The starting design is a 68-residue minibinder that lays two helices against a DUF5017 domain-containing protein from Sphingobacteriaceae. All structures and changes in binding described here are computed, not measured.

The target sequence, possibly a single domain, is: MKKIVYILSLCYILVACEKRENLPVSLSVSTEKANYKVGDTVRFTLSGNPDQLVFWSGEESHRYIYRDRTRAESEVIQLSFATNRRYGADAQQPGSLRLLATQNFNAVYDATGIKPSDWVDITSAFTLSPIQSNDATYAPSGTVNILALQQTGLTVDVQKPIYFAFKYTGVTGSTQPRWWINAFNINTITSDGQVLAVSGIKEAGWKFVKVLPSSQVTWIFGTDNILKYAGGAAAVGSNQVWAVTAGLNLTSVSPDTGVPLKNMATRMDTYSHVYTKPGKYTVTFVAANANIYGQDQVTKDVTINVAE

The starting binder is: MSKKERRKKRRKKIKELRFMIKDIRELIKEAKASGNPENPEQLKYLQKVLKIDEAELRAAEEEERRDS

The two are predicted to dock like this:
């Protein structure tokens, strides 16, 4: 130890002659116990006061080992959405909203590029909203594994982009329905049960295509992240307009994330977290002191058990 | 169909048209607020439908007044 200290002191002297040296990063992390119950406050005692500190709880989507994972394959890829329908009677306006999917699309988003016979109608696997009297009640679609939709005629190759479309159809002569869609979620389920986001409604890249060119109405996707179609009264012409996604990569997932806790302006001696599910968690704290040329970094793991 | 049944259906239609027109007006506001470069085209279509729906409401309201 004393000989190592002299060698390190000499290295510091040599570095100081050239430029400012990096400050060493140190961190220690402890808890009062290793075993907790759901709802307990887990208090972490911290030392070292690093410039930056990032917390990884070890919960789903917050595992440090998955911080760089951008791809995953699984046998379960789930789609869910939610709809609110108003106006129009089904007898006069049948099939006013359908959900379609294809992997046979050249991404030409107009009436010449969309060939309806290339798209599979998967609506029957889901639940759509009944006629509602208000804007607040959304009907959940159900959660459906899109790899298990062979009965609809859909066979999915996970190595190819997939496209989804909400097809609105309205017929002149009677009140045309209104459809709001406030959710659209695609998740992959890993072999260890982790749920990873593939796409959400905002990320789906919606483009609106008048498949019937004489359509007088189209979809709106605004800052509230709701897809909206209002077909109008009986005198409005017939409509067929598709809300079509970008090509979605089913193996592309977001990396797990940590929670930044502090920067240089703060001192943090403790941090507390509450676990809402039982499990064994690998908690990771990442401490860093950064400069222009790199980052001195220390990681510290603490294992805790949370019981029901 | 009786006169009473016709009036009831017309009053229900008037109420529904008023809700539908509110919906379209809110969509026009949303399209203007978003700053999306496609919004002038979407606004043009929404304004056409609003005009159609308002005309249908006016016709239904005039018929209601004549039956009063």
């Amino acid at each position: 130890m004393k000989k190592i200290v002299y060698i390190l002191s000499l290295c510091y002297i040599l570095v100081a002659c050239e430029k400012r040296e990096n400050l060493p990063v140190s961190l220690s992390v402890s808890t009062e116990k290793a075993n907790y119950k759901v709802g307990d406050t887990v208090r972490f005692t911290l030392s070292g006061n690093p410039d930056q500190l990032v917390f990884w709880s070890g919960e789903e989507s917050h595992r440090y080992i998955y911080r760089d994972r951008t791809r995953a394959e699984s046998e379960v890829i789930q789609l869910s959405f939610a709809t609110n329908r108003r106006y129009g009677a089904d007898a006069q306006q049948p099939g006013s909203l359908r959900l379609l999917a294809t992997q046979n699309f050249n991404a030409v988003y107009d009436a010449t590029g969309i060939k309806p016979s290339d798209w599979v109608d998967i609506t029957s696997a889901f639940t759509l909203s009944p006629i509602q009297s208000n804007d607040a009640t959304y009907a959940p679609s159900g959660t459906v594994n899109i790899l298990a939709l062979q009965q609809t005629g859909l066979t999915v190759d996970v190595q190819k982009p997939i496209y989804f479309a909400f097809k609105y159809t309205g017929v002149t002569g009677s009140t045309q329905p209104r459809w709001w869609i406030n959710a659209f979620n695609i998740n992959t389920i890993t072999s260890d049960g982790q749920v990873l986001a593939v796409s959400g409604i905002k990320e789906a890249g919606w483009k609106f295509v008048k498949v019937l060119p004489s359509s007088q109405v189209t979809w709106i996707f605004g800052t509230d992240n709701i897809l909206k179609y209002a077909g109008g009264a009986a005198a409005v012409g017939s409509n067929q307009v598709w809300a079509v996604t970008a090509g979605l990569n089913l193996t592309s997932v977001s990396p797990d994330t940590g929670v930044p806790l502090k920067n240089m302006a703060t001192r943090m001696d403790t941090y507390s977290h509450v676990y809402t599910k039982p499990g064994k968690y690998t908690v990771t704290f990442v401490a860093a002191n950064a400069n222009i040329y790199g980052q001195d970094q220390v990681t510290k793991d603490v294992t805790i058990n949370v019981a029901e | 169909m009786s006169k009473k049944e016709r009036r009831k259906k017309r009053r229900k239609k008037i109420k529904e048209l008023r809700f539908m027109i509110k919906d379209i007006r809110e969509l026009i506001k949303e399209a203007k607020a978003s700053g999306n470069p496609e919004n002038p085209e979407q606004l043009k279509y929404l304004q056409k439908v609003l005009k159609i729906d308002e005309a249908e409401l006016r016709a239904a309201e005039e018929e209601e007044r004549r039956d009063s």

On helix 1, binder Glu16, Phe19 and Met20 gather around target Tyr87, and binder Asp23 forms a salt bridge with target Arg178. Further along, binder Leu27 and Glu30 meet target Ile220 and Thr223, respectively. Helix 2 runs from target Lys210, which hydrogen-bonds to binder Tyr45, to the target loop spanning Gly232 to Val236. This design is the first baseline.

The first mutant, Y45W with E56L, seems to hurt predicted binding greatly. Binder Tyr45 had bonded to target Lys210, and binder Glu56 to the backbone of target Ala234. Neither replacement has a side-chain oxygen to accept such a bond, but the mutant cannot be placed reliably, so the cause is uncertain. The baseline stands.

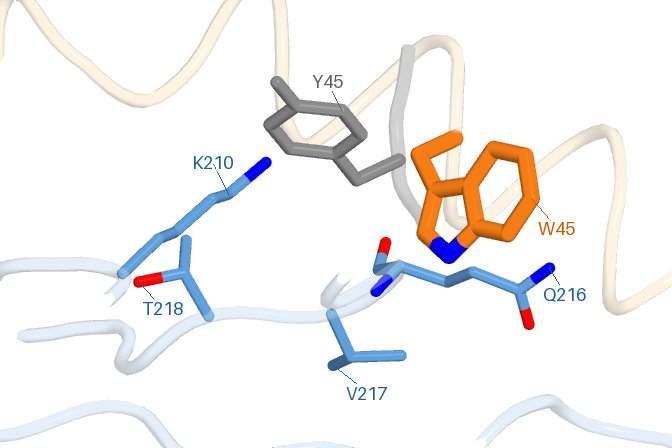
Y45W near target Lys210 and Gln216, with the old side chain in gray, the new one in orange and target residues in blue. Dashes in these pictures mark polar contacts in a single prediction; the text goes by what most predictions agree on, which may be fewer bonds.

D23E is predicted to make the design bind worse. The longer side chain keeps the salt bridge to target Arg178 and leans on target Trp180, but gives up the hydrogen bond to target Tyr87. Binder Phe19 and Leu27 also lose packing. Among these neighbours the extra methylene appears to fit poorly, and the mutation is dropped.

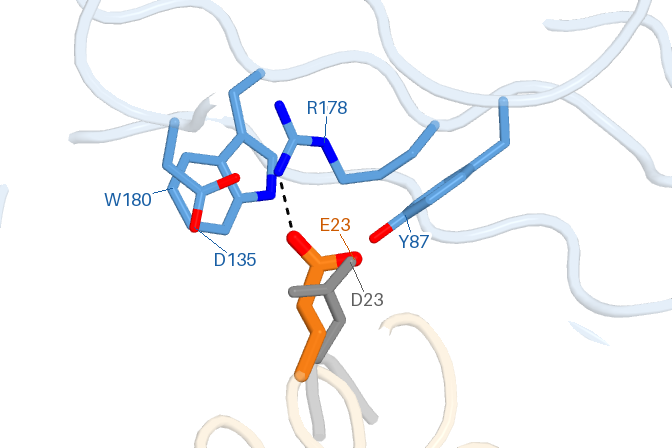
D23E among target Tyr87, Asp135, Arg178 and Trp180.

With F19L, Q42L, I52L and E56R applied, binding is expected to be sharply reduced. The original residues touched target Tyr87, Ile220 and the Ala233 loop, with binder Gln42 and Glu56 bonding to the target backbone. No dependable arrangement emerges, so no single mutation can be blamed, and none is kept.

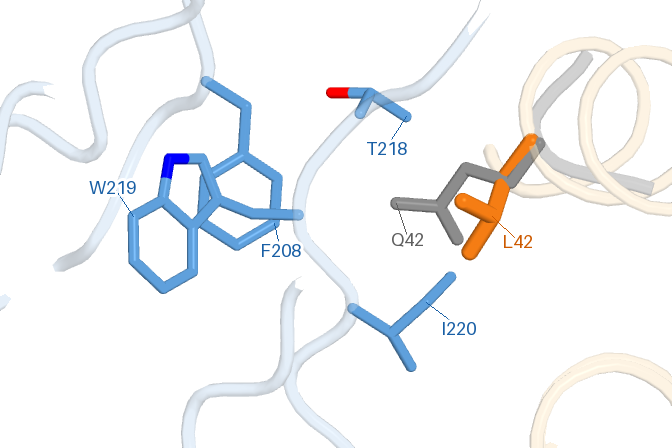
Q42L near target Trp219 and Ile220, with the mutant laid onto the earlier design's pose.

What E30F does to modelled binding is weaken it. Binder Glu30 hydrogen-bonded to the side chain and backbone of target Thr223, whereas phenylalanine merely rests against target Gly222 and Asp224. This polar patch probably needs a hydrogen-bonding partner, and the baseline is unchanged.

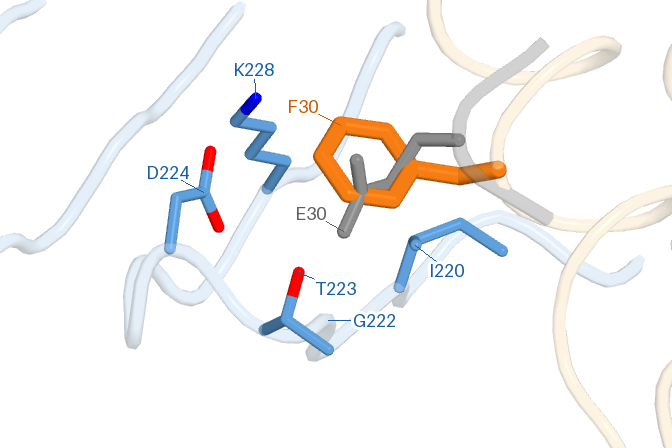
E30F beside target Gly222, Thr223 and Asp224.

In the E30D mutant, the predicted interaction is strengthened. Aspartate preserves the bonds to target Thr223 and now also nestles against it, although the like charge of target Asp224 remains close. Packing elsewhere is both gained and lost. The shorter acid may seat this end of helix 1 more snugly, and E30D enters the baseline.

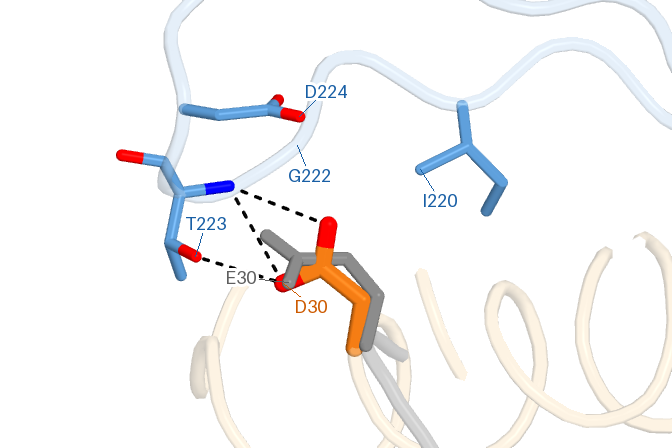
E30D beside target Gly222, Thr223 and Asp224.

E38Q seems not to matter for predicted binding. Glu38, in the binder's loop, only grazed target Lys207 and Phe208. Glutamine lies against the latter and bonds to the backbone of target Trp206, but these added contacts bring no evident benefit, and Glu38 stays.

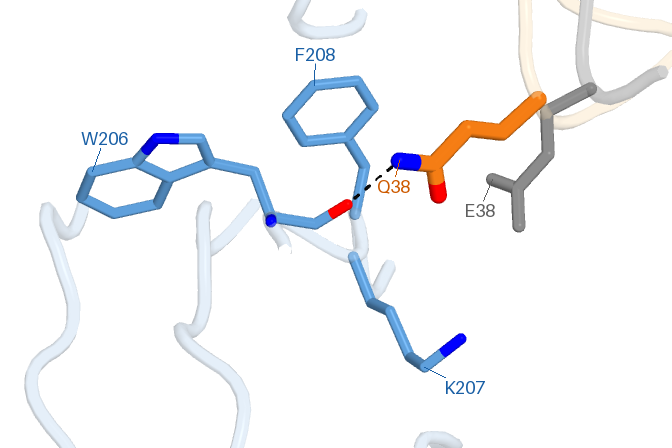
E38Q near target Trp206, Lys207 and Phe208.

S34H is computed to make the design bind far worse. Histidine, on helix 1, presses against target Thr223, which serine hardly reached, while binder Asp30 loses its hydrogen bonds to that threonine and its contact with target Gly222. The rigid ring plausibly displaces a more valuable interaction, and it is not retained.

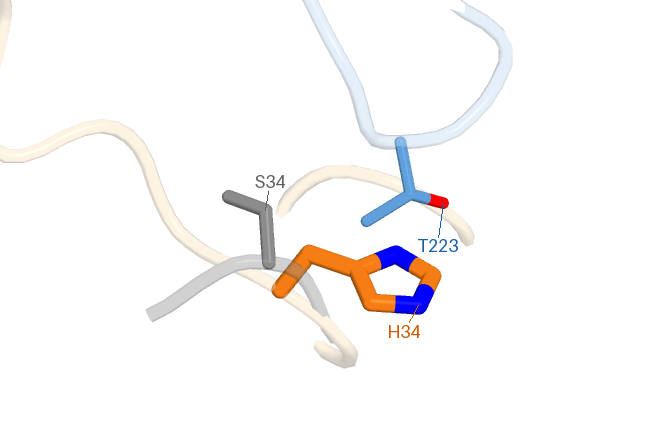
S34H next to target Thr223.

With F19I and K48N applied, predicted binding is greatly reduced. Binder Phe19 and Lys48 rested on target Tyr87 and Gln216, respectively, and their replacements scarcely reach them. Further off, binder Leu27 leaves target Ala230, and binder Asp30 loosens its hold on target Gly222 and Thr223. These changes do not clearly explain so large a loss. Both mutations are discarded.

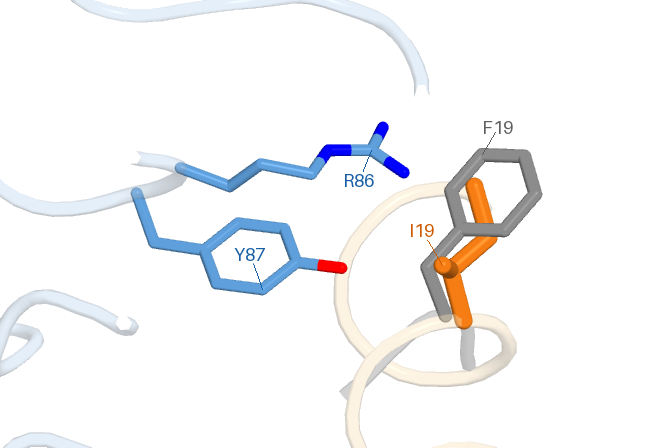
F19I near target Arg86 and Tyr87.

The joint effect of S34K and Y45E is to strengthen modelled binding. Binder Lys34 reaches the backbone of target Phe221 with a hydrogen bond that serine lacked and, unlike histidine, leaves the bonds of binder Asp30 intact. On helix 2, Glu45 replaces tyrosine's hydrogen bond to target Lys210 with a salt bridge. Either gain could outweigh the packing lost elsewhere, and both mutations join the baseline.

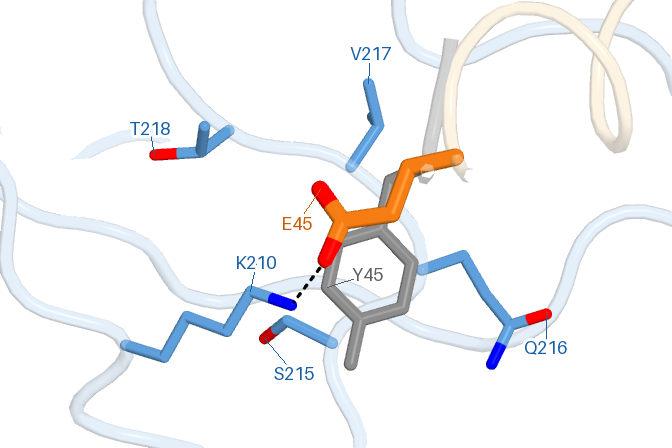
Y45E near target Lys210, Gln216 and Val217.

In the mutant combining F19G and V49L, the computed interaction is about the same. Glycine all but abandons target Tyr87, while leucine on helix 2 adds target Val217 to the existing contact with target Val236. The effects may cancel or may both be small, but the ring of binder Phe19 appears dispensable here. Neither mutation is adopted.

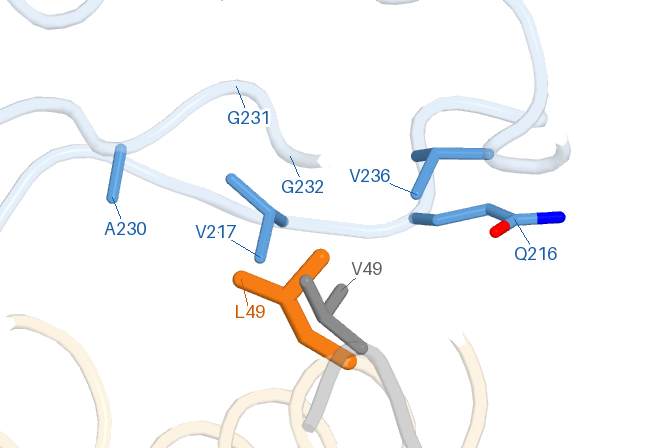
V49L near target Val217 and Val236.

Together, E16D, D23E, I24D and K48G seem to help predicted binding. Binder Glu23 now bridges to target Arg86 as well as Arg178 and keeps the hydrogen bond to target Tyr87. Binder Asp24, replacing an isoleucine that only brushed target Ala230, also pairs with target Arg178. Binder Asp16 still rests on target Tyr87, and Gly48, like the lysine before it, hardly meets the target.

Acids clustered around the arginines are a plausible source of the gain, although no mutation is isolated. Since D23E alone was unfavourable on an earlier baseline, its effect probably depends on its surroundings. All four are carried forward.

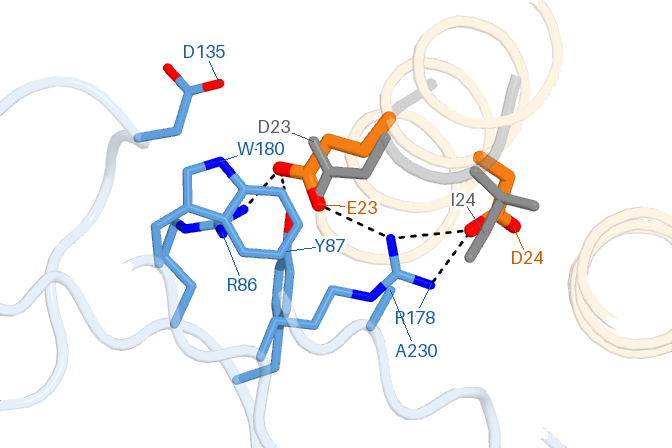
D23E and I24D among target Arg86, Tyr87, Asp135 and Arg178.

V49L alone is predicted to make this baseline bind about as before. Leucine touches target Gln216 in addition to Val217, and binder Glu45 gains hydrogen bonds nearby, but binder Asp30 loses part of its contact with target Thr223. The position appears to accept either aliphatic residue, and valine remains.

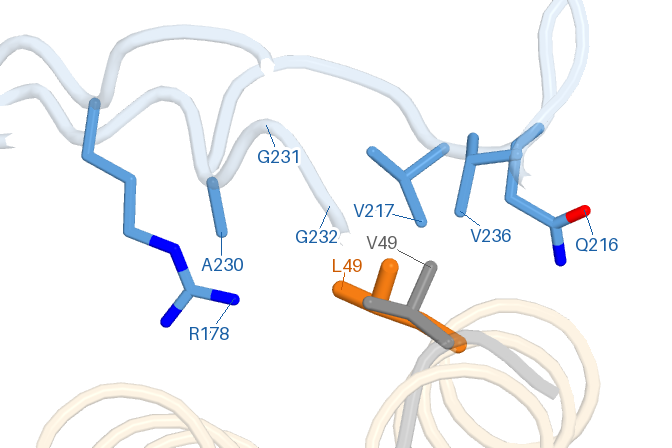
V49L beside target Gln216 and Val217.

With E45D and D53N applied, binding is expected to be roughly maintained. Binder Asp45 still pairs with target Lys210. Binder Asn53 keeps the bond to the backbone of target Ala233 but, being neutral, forfeits the salt bridge to target Arg178. Elsewhere binder Glu41 gains a salt bridge and binder Glu38 loses one. The exchanges may balance, and the baseline holds.

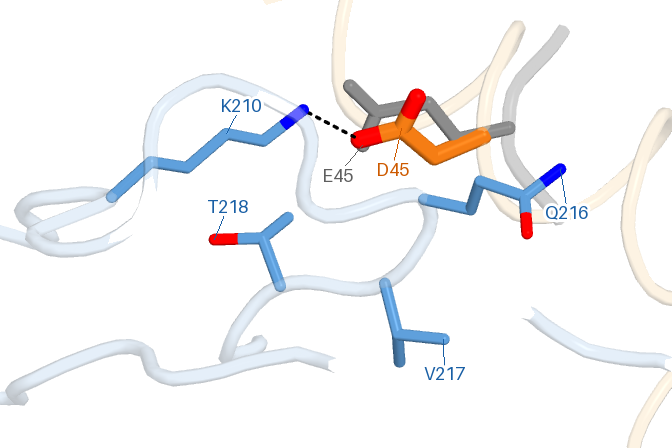
E45D near target Lys210 and Gln216.

What M20S, E23W, V49W and D53Y do to predicted binding is weaken it severely. Binder Met20 had lain against target Tyr87, Thr175, Arg178 and Gly232, binder Glu23 and Asp53 had paired with target Arg178, and binder Val49 had touched target Val217. Lost charge, lost packing and aromatic crowding are all possible causes, but the mutant's placement is too uncertain to tell. It is set aside.

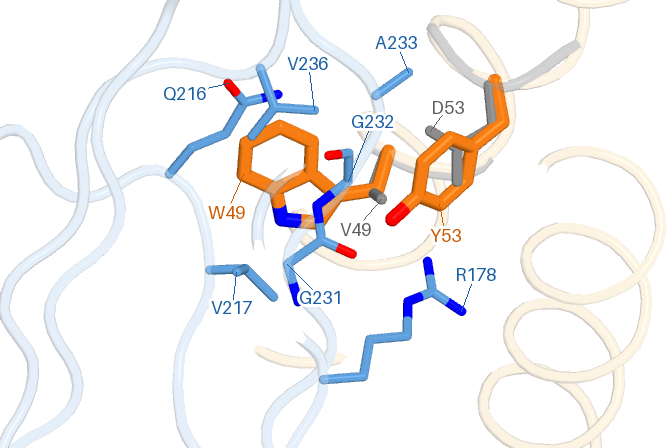
V49W and D53Y near target Arg178, Val217 and Ala233, with the mutant laid onto the earlier design's pose.

In the mutant carrying D16L and M20S, the modelled interaction is much weaker. Both original residues touched target Tyr87, and serine is probably too short to fill the space methionine occupied. No trustworthy complex is obtained, however, and M20S is never tested alone, so D16L may share the responsibility. The baseline is retained.

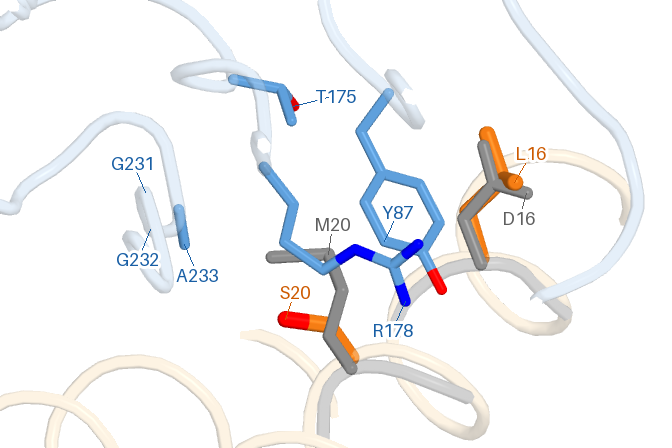
M20S and D16L near target Tyr87, Thr175, Arg178 and Gly232.

The combination of L17F, E23R, N36Y and E56Q seems to hurt predicted binding badly. Binder Leu17 and Asn36 had little or no target contact, whereas binder Glu56 bonded to the backbone of target Ala234. E23R puts a positive charge where an acid faced target Arg86 and Arg178. Repulsion is a reasonable inference, though no reliable structure supports it, and these mutations are also dropped.

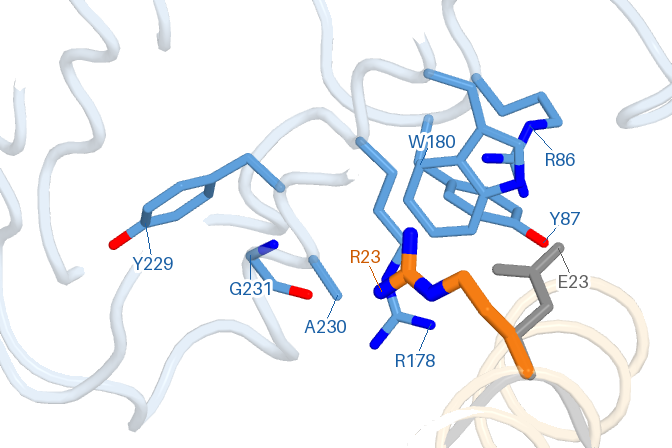
E23R near target Arg86, Tyr87 and Arg178, with the mutant laid onto the earlier design's pose.

The best design overall carries E16D, D23E, I24D, E30D, S34K, Y45E and K48G. It is predicted to bind far better than the starting design, and its interface is modelled with confidence.

Its sequence is: MSKKERRKKRRKKIKDLRFMIKEDRELIKDAKAKGNPENPEQLKELQGVLKIDEAELRAAEEEERRDS

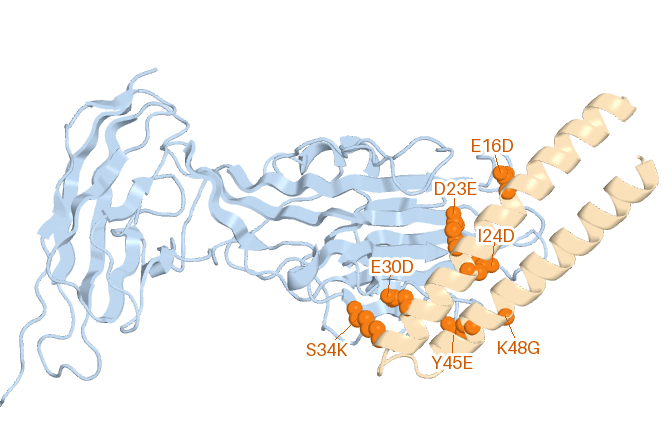
The whole final complex, with the target in pale blue, the binder in pale orange and the side chains that differ from the start as orange spheres.

For this target, the predictions favour acids facing its basic residues: binder Glu23, Asp24 and Asp53 around target Arg178, with Glu23 also reaching target Arg86, and either acid at binder position 45 opposite target Lys210. At target Thr223 they prefer aspartate to glutamate at binder position 30, and accommodate a flexible lysine at position 34. The favoured interface also retains nonpolar packing, with binder Met20 by target Tyr87, binder Leu27 and Leu46 on target Ile220, and valine or leucine at binder position 49. Binder Ile52 and Glu56 hold the target's alanine-rich loop.

The predictions disfavour phenylalanine at binder position 30, histidine at 34, and D23E made alone on the starting design. Less certainly, because the mutations came in groups, they also argue against shrinking binder Met20, placing an aromatic or basic residue at position 23, and replacing binder Glu56.